# Varying a minibinder against a metal-dependent hydrolase

The target, a metal-dependent hydrolase from Actinomycetes: MTTWRVATFNIRHGQGPDSRVDLARTAREIRQLDADVIGLQEVDQGFGPRSAHEDQPARLAAMLGMRVCFGAALDLPPPLAGAPRRRYGLALLTRHTILAHTLHLLPVPPDDAPPPEPRGMLHARVRCAGGQELDVLVTHLDNASTMHRTAQVQGILRRTRDLEGPAVLMGDMNAGPTAPELAALATAGWRDTACNASRDGGDPLRPSLSQRIGAAMAWLRTRGGATHPARFPLRRIDSLWISGDIENGPPVVAPRGASDHRPVSVTLCTPPTDTPGDRSGNRADRRPQRDGLD

The starting binder, 78 residues long: MLTPAQRRALERARRVGPNATPRHRREFRRELRRFARAGEVQALMAALSPEDQRLVRRKVKRALGDSPSAQVYMEAAA

Structure prediction before any mutation:
């Protein structure tokens, strides 16, 4: 069994409540999560003056001593010939090994209102020191349209239907957990960590009664895990969902600090993962392939 | 002198107001994003009078909010 502390955080390109971009403050808040893996939304890479044209993924990785990958949901020509391209999107930071990563652009409805801002899903496969692997999916769904979020969720489901083994989908969903577009995740076998919590504390496999009561009281104090706006959270729009053979402890919403969203963290527990060449005979144990639309 | 594409963009910006149809708003947003993806926002904004630049920024803010595509317009300078 491997324990993973995972978190999702919309960092708003490092802009805090004072309207100032301060990436060191963002890094301090991330460090306080003590996460093994963190998915970030609204990350700038050479994007423009608002973030001083910085490579925020690289800067955060250096400050935190973590490995990083970045996926550009938006990739624009530079402001001047010879300058780096303007990129904006998703990042993943981890103390573990990143084996592979890909950014998938998410679809839009073909006959609807003008396309929203491009949205993506950053897929990374991560390996801990013990050799266990986790598929980590970071996303940031449309902020205005249920119809666009529905199409984006269907795109996520198509991209993830053939995943083998434990996976976590995290991000700024711009929708509450009961929204119809997120219900499609549950129908497809994804489990909301807020509803699936089974352990915490010193024994992640067997929470005590006092630990369960403590988790319920903490959840109530955060108004059901609300994350936005960070000053007075009213809506739970940042969430983590799991698929495969995973158990999770209760999600924790961190206090406000470096963004207009609060981070959410959760502890995951995964069984041993087969490595290439060690999986003789295990092909029969894969979950059934679902019929999905592409 | 405005190109045909630049002229259409300015005309659409002038037409998008309280009474604009949903179709006109969709077309405007699509065109704004197209300019940004093509790297043509600086050329568009530089070709406009200061008054038309202010108009376009106001309409972009209303149409695209605080999105990254809107930011490209807010930064562009004549």
């Amino acid at each position: 069994m491997t324990t993973w502390r995972v978190a999702t955080f919309n960092i708003r390109h490092g802009q805090g409540p004072d309207s100032r971009v301060d990436l060191a403050r963002t890094a301090r808040e991330i460090r306080q999560l003590d996460a093994d893996v963190i998915g970030l939304q609204e990350v700038d890479q050479g994007f423009g003056p608002r973030s001083a044209h910085e490579d925020q993924p690289a800067r955060l990785a250096a400050m935190l001593g973590m490995r990083v990958c970045f996926g550009a949901a938006l990739d624009l020509p530079p402001p001047l010939a010879g300058a780096p391209r303007r990129r904006y999107g998703l990042a993943l930071l981890t103390r573990h090994t990143i084996l592979a990563h890909t950014l998938h652009l998410l679809p839009v409805p073909p006959d609807d209102a003008p396309p929203p801002e491009p949205r993506g899903m950053l897929h990374a496969r991560v390996r801990c020191a013990g050799g266990q692997e986790l598929d980590v999916l970071v996303t940031h769904l449309d902020n205005a349209s249920t119809m666009h979020r529905t199409a984006q969720v269907q795109g996520i489901l198509r991209r993830t239907r053939d995943l083998e083994g434990p996976a976590v989908l995290m991000g700024d969903m711009n929708a509450g957990p009961t929204a119809p577009e997120l219900a499609a995740l549950a129908t497809a076998g994804w489990r909301d960590t807020a509803c699936n919590a089974s352990r915490d504390g010193g024994d992640p496999l067997r929470p005590s009664l006092s630990q369960r009561i403590g988790a319920a009281m903490a959840w109530l104090r955060t108004r059901g895990g609300a994350t936005h706006p960070a000053r007075f959270p009213l809506r739970r729009i940042d969430s983590l969902w799991i698929s495969g053979d995973i158990e999770n402890g209760p999600p924790v919403v961190a206090p406000r600090g470096a963004s207009d969203h609060r981070p959410v963290s959760v502890t995951l527990c995964t069984p041993p993962t087969d490595t290439p060449g060690d999986r003789s005979g295990n092909r029969a144990d894969r979950r059934p392939q679902r019929d999905g639309l592409d | 002198m405005l190109t045909p594409a630049q002229r259409r963009a300015l005309e659409r910006a002038r037409r998008v107001g309280p009474n604009a149809t949903p179709r006109h708003r969709r077309e405007f947003r699509r065109e704004l994003r197209r300019f940004a993806r093509a790297g043509e926002v600086q050329a568009l904004m530089a070709a406009l009078s200061p008054e038309d630049q202010r108009l376009v920024r106001r309409k972009v803010k209303r149409a695209l909010g605080d999105s990254p595509s809107a930011q490209v317009y807010m930064e562009a300078a004549a």

The site had two neighbouring parts. Binder helix 2 lay along a proline-rich target loop, D111 to P118, touching it through R26, R30 and R33. Helix 5 set P68 against target F47, L74, Y88 and E117, hydrogen-bonded S69 to target E117, and paired E75 with target R86.

All structures and binding outcomes here were computed, not measured, and may be mistaken. Each step mutated the best design so far, the incumbent, and was compared with it.

## Step 1: Position 33

Changing R to P at position 33 seemed to leave predicted affinity lower. The arginine had hydrogen-bonded to the backbone of target P115 and rested on P116, whereas the variant could not be placed reliably. Proline cannot donate that bond and probably disturbed helix 2 as well. The starting design stayed.

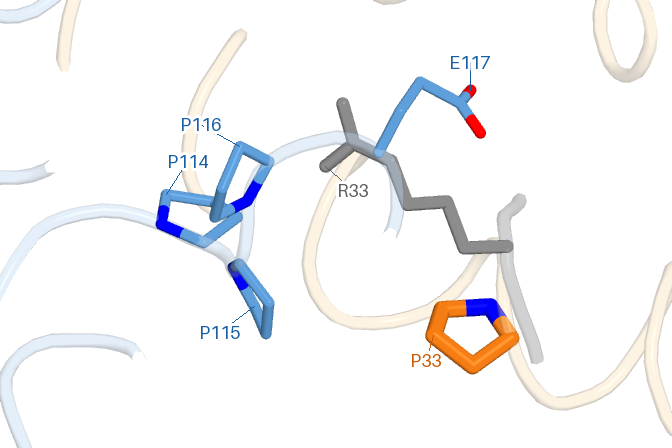
R to P at position 33, overlaid on the earlier pose, with the old side chain gray, the new one orange and target P114 to E117 blue. These views use one predicted model apiece and draw its polar contacts as dashes; the text goes by what most predictions agree on, which may be fewer bonds.

## Step 2: Position 33

After R to F at position 33, the binder was predicted to hold the target far more tightly than the incumbent did. The hydrogen bond went, but the ring lay against target P115, P116 and E117. Binder R29 took over bonding to the target P115 backbone, and binder V72 reached target R86. Aromatic rings stack well on prolines, a plausible source of the gain. This became the incumbent.

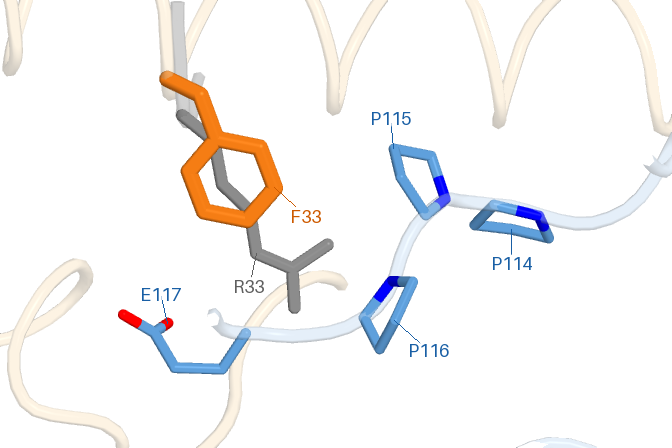
R to F at position 33, beside target P114 to E117.

## Step 3: Positions 72 and 75

Once V to G at position 72 and E to L at position 75 were in place, modeled binding was far looser, with no dependable pose. V72 had leaned on target R86, while E75 had salt-bridged that arginine and touched target P49. Glycine offers no side chain and destabilizes helices, and leucine cannot pair with a charge, so either could have been responsible. Neither was kept.

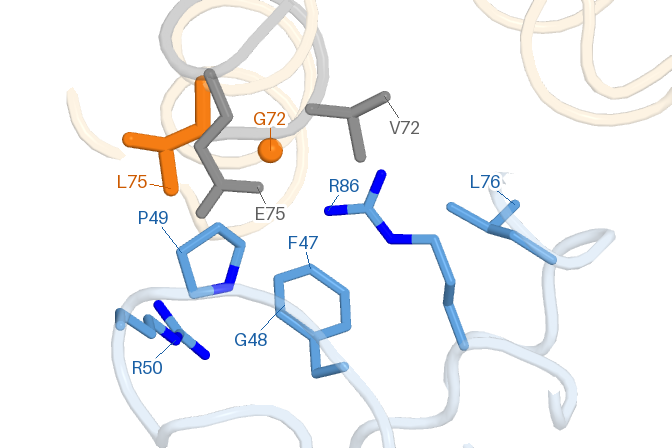
V to G at position 72 and E to L at position 75, overlaid on the earlier pose near target F47, P49 and R86.

## Step 4: Positions 30 and 68

The binder with R to Q at position 30 and P to L at position 68 was a much weaker predicted hit than the incumbent, and was dropped. Its placement was uncertain. R30 had touched target P115, and P68 had nestled among target F47, L74, Y88 and E117. Leucine may fit there less well than a compact, helix-starting proline, but the mutations were not separated.

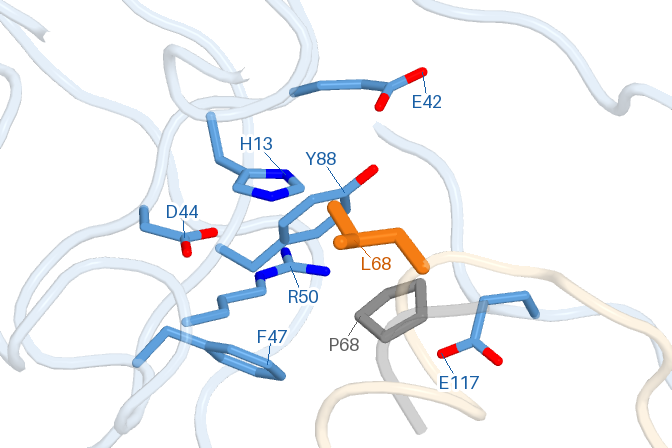
P to L at position 68, overlaid on the earlier pose near target F47, Y88 and E117.

## Step 5: Position 25

The modeled complex suggested that R to K at position 25 left binding essentially unchanged. Neither side chain made lasting contact with the target, and the positive charge was conserved. The incumbent kept R25.

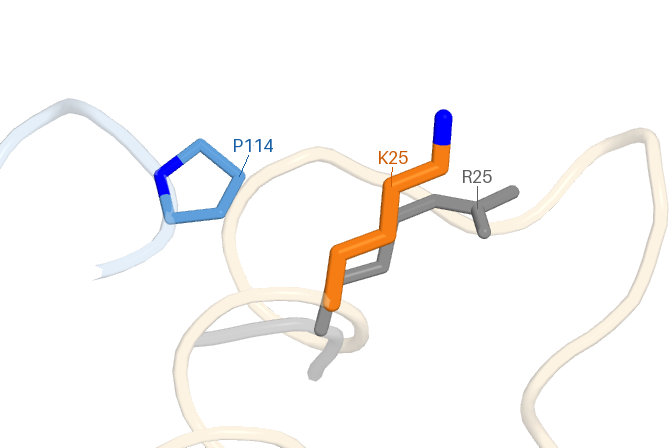
R to K at position 25, with target P114.

## Step 6: Positions 30 and 33

Together, R to K at position 30 and F to R at position 33 appeared to leave computed affinity far lower. R33 bonded to the backbone of target P115 but did not replace the ring's packing, and K30 lost its predecessor's contact with that proline. Binder R29 also let go of target P115, and binder R26 of target D112. Helix 2 seemed to have loosened along the loop, and the incumbent stood.

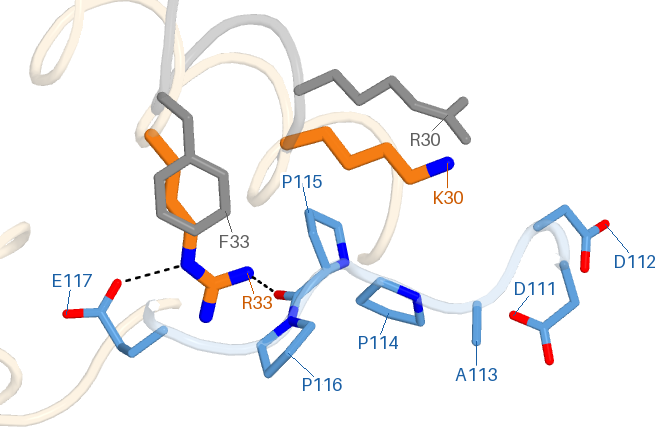
R to K at position 30 and F to R at position 33, along target D111 to E117.

## Step 7: Positions 33 and 69

After F to R at position 33 and S to M at position 69, the predicted hold was looser than the incumbent's. R33 bonded to the backbone of target P114 and P115, while binder R29 lost contacts there, perhaps through competition. M69 gave up serine's bond to target E117 and only grazed L74 and P116. Although binder L64 gained contact with target P116, the pair was set aside.

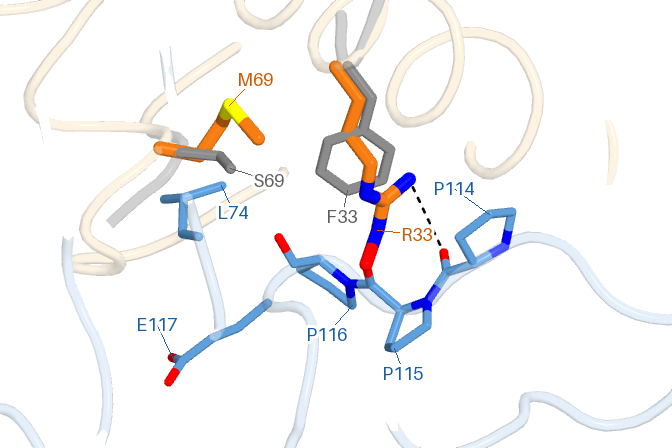
F to R at position 33 and S to M at position 69, with target L74 and P114 to E117.

## Step 8: Positions 25 and 69

Once R to V at position 25 and S to R at position 69 were introduced, the binder was expected to bind far more loosely. V25 merely brushed target P114. R69 traded the bond to target E117 for contact with L74 and P118, and binder F33 came away from target P116 and E117. A bulky, charged residue at 69 may have shifted the interface, although it was not tested alone. Both mutations were discarded.

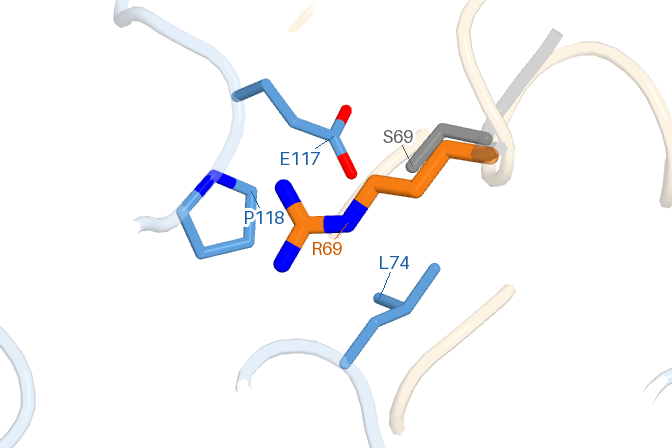
S to R at position 69, with target L74, E117 and P118.

## Step 9: Positions 37 and 69

The binder with R to E at position 37 and S to M at position 69 was a stronger predicted hit, and became the incumbent. In place of serine's bond to target E117, M69 settled on target L76, a natural hydrophobic partner. Position 37 only skimmed target L76 and P77, before and after. Binder L64 and S67 gained target P116, binder R29 moved its backbone bond from target P115 to P114, and binder F33 left target P115. The gain could not be assigned to either mutation alone.

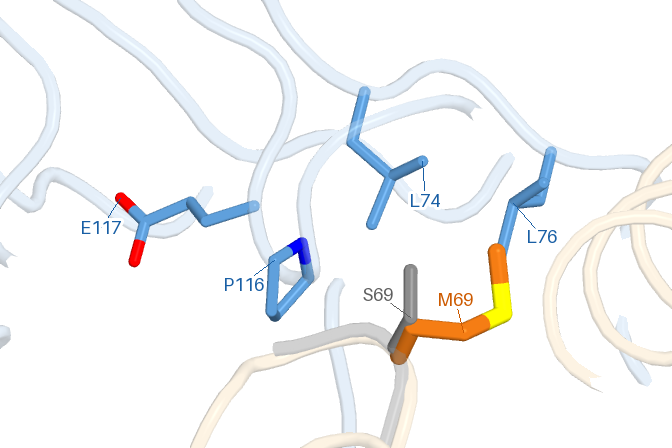
S to M at position 69, with target L74, L76, P116 and E117.

## Step 10: Position 75

Modeling suggested that E to D at position 75 made little difference to binding. The shorter acid still touched target P49 and salt-bridged R86, so charge apparently mattered more than reach. Binder P68 and Q71 picked up target L74 and F47, respectively, while binder L64 and S67 released target P116. The incumbent retained E75.

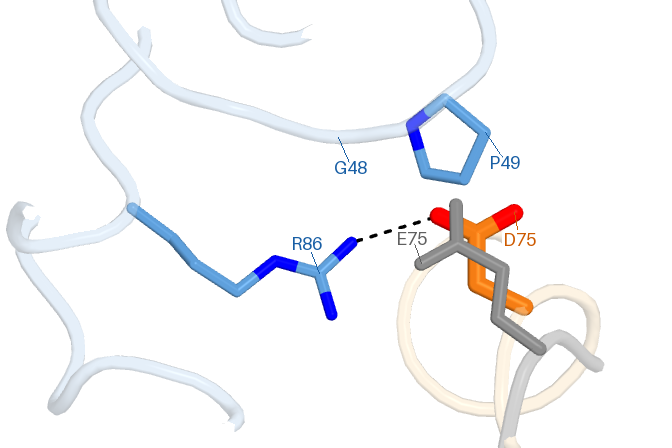
E to D at position 75, with target G48, P49 and R86.

## Step 11: Positions 33 and 75

Combining F to R at position 33 with E to D at position 75 seemed to leave predicted affinity about where it was. D75 preserved the salt bridge, and R33 exchanged the ring's contact with target P118 for a backbone bond to P115. In this incumbent the ring no longer lay across target P115 to E117, which may explain why arginine was now tolerated. Neither mutation was carried forward.

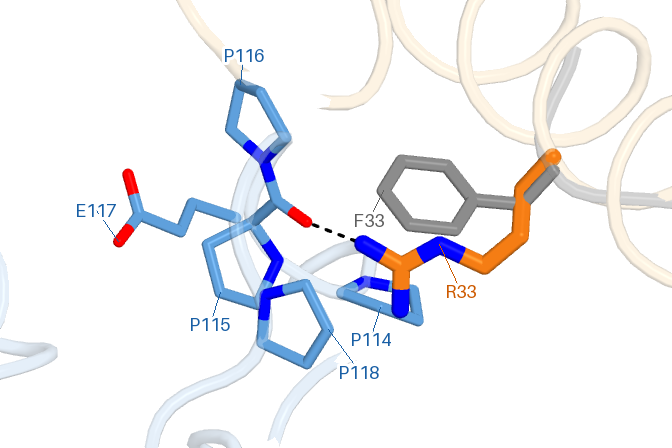
F to R at position 33, beside target P114 to P118.

## Step 12: Positions 63 and 75

After A to V at position 63 and E to D at position 75, the modeled binder held on more tightly, and it replaced the incumbent. D75 kept target P49 and R86, and V63, like alanine, scarcely reached target P116. Elsewhere, binder R26 bonded to the backbone of target D111, and binder R29 and Q71 met target P116 and F47, respectively. Since D75 alone had been neutral, the gain pointed to valine, by itself or in combination, though its own contacts did not explain it.

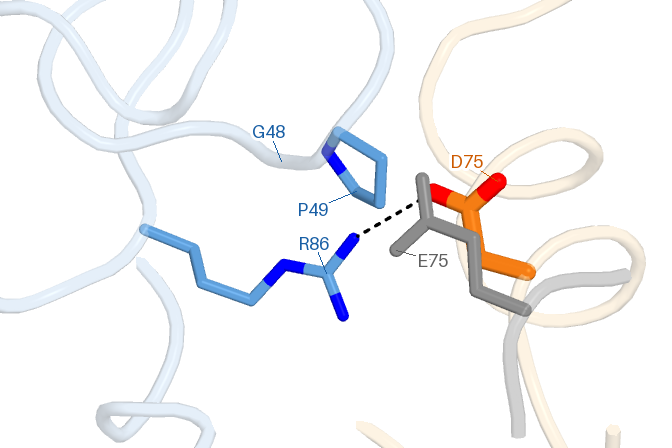
E to D at position 75, near target G48, P49 and R86.

## Step 13: Positions 37 and 39

With E to R at position 37 and G to R at position 39 installed, computed binding was far looser. R37 stayed at the fringe, R39 pressed on target P77, which glycine had only grazed, and binder R26 lost its bond to target D111. Added positive charge or the loss of a flexible loop glycine might have been the cause, but the contacts did not settle it. The incumbent remained.

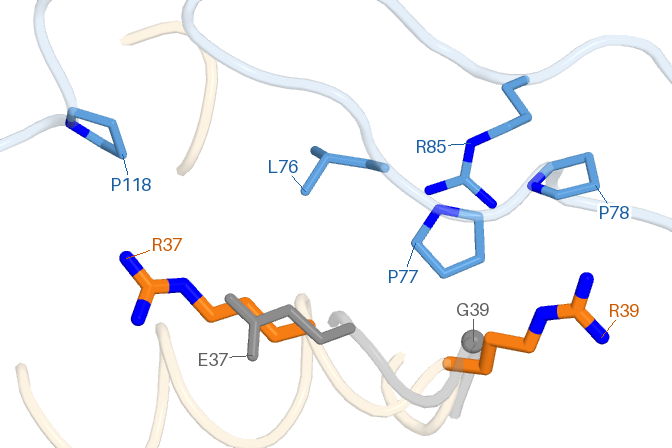
E to R at position 37 and G to R at position 39, near target L76, P77, P78 and R85.

## Step 14: Position 36

The binder with A to W at position 36 was a far weaker predicted hit, and was not kept. Alanine had sat against target L76, and tryptophan reached L74 and P118 too. Despite other new contacts, binder R26 lost target D111 and D112, and binder R29 lost its salt bridge to target D112. The large ring probably levered helix 2 away from the start of the loop.

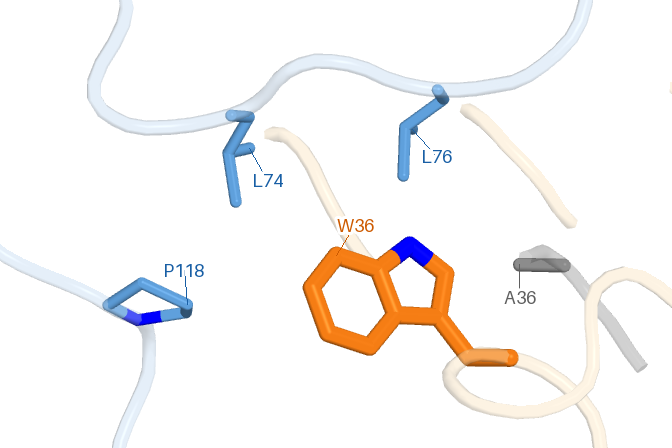
A to W at position 36, with target L74, L76 and P118.

## The resulting design and what the target favors

The best design overall came from step 12: MLTPAQRRALERARRVGPNATPRHRREFRRELFRFAEAGEVQALMAALSPEDQRLVRRKVKRVLGDSPMAQVYMDAAA

It carried F33, E37, V63, M69 and D75, had a confidently modeled interface, and was predicted to bind far better than the start.

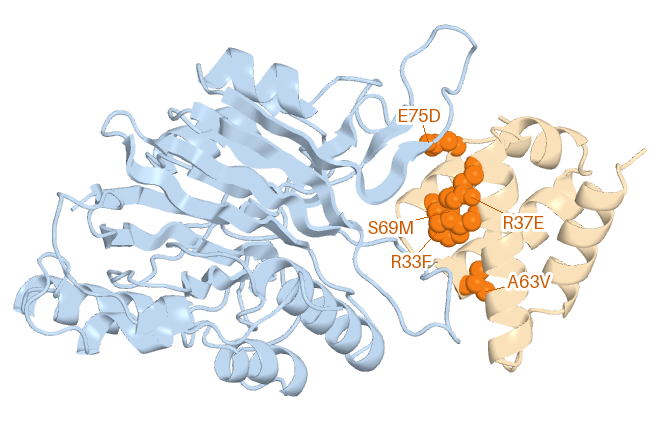
The whole final complex, with the target pale blue, the binder pale orange and side chains that differ from the start as orange spheres.

Along the target's D111 to P118 loop, the predictions favored binder arginines at 26 and 29 to engage the backbone and acidic D112, with R30, F33 and L64 against the prolines. Phenylalanine at 33 gave the clearest single gain, though its advantage depended on the surrounding sequence. On helix 5 they favored proline at 68 against target F47 and Y88, valine at 72, and either acid at 75 facing target R86. Methionine at 69, against target L76, was favored in company with E37, as was valine at 63 with D75.

The predictions argued against proline at 33 and a bulky ring in place of alanine at 36. Less certainly, because those mutations came in pairs, they also disfavored replacing R30 or P68, removing the valine at 72 along with the acid at 75, and putting arginine at 69 or at 37 and 39 together.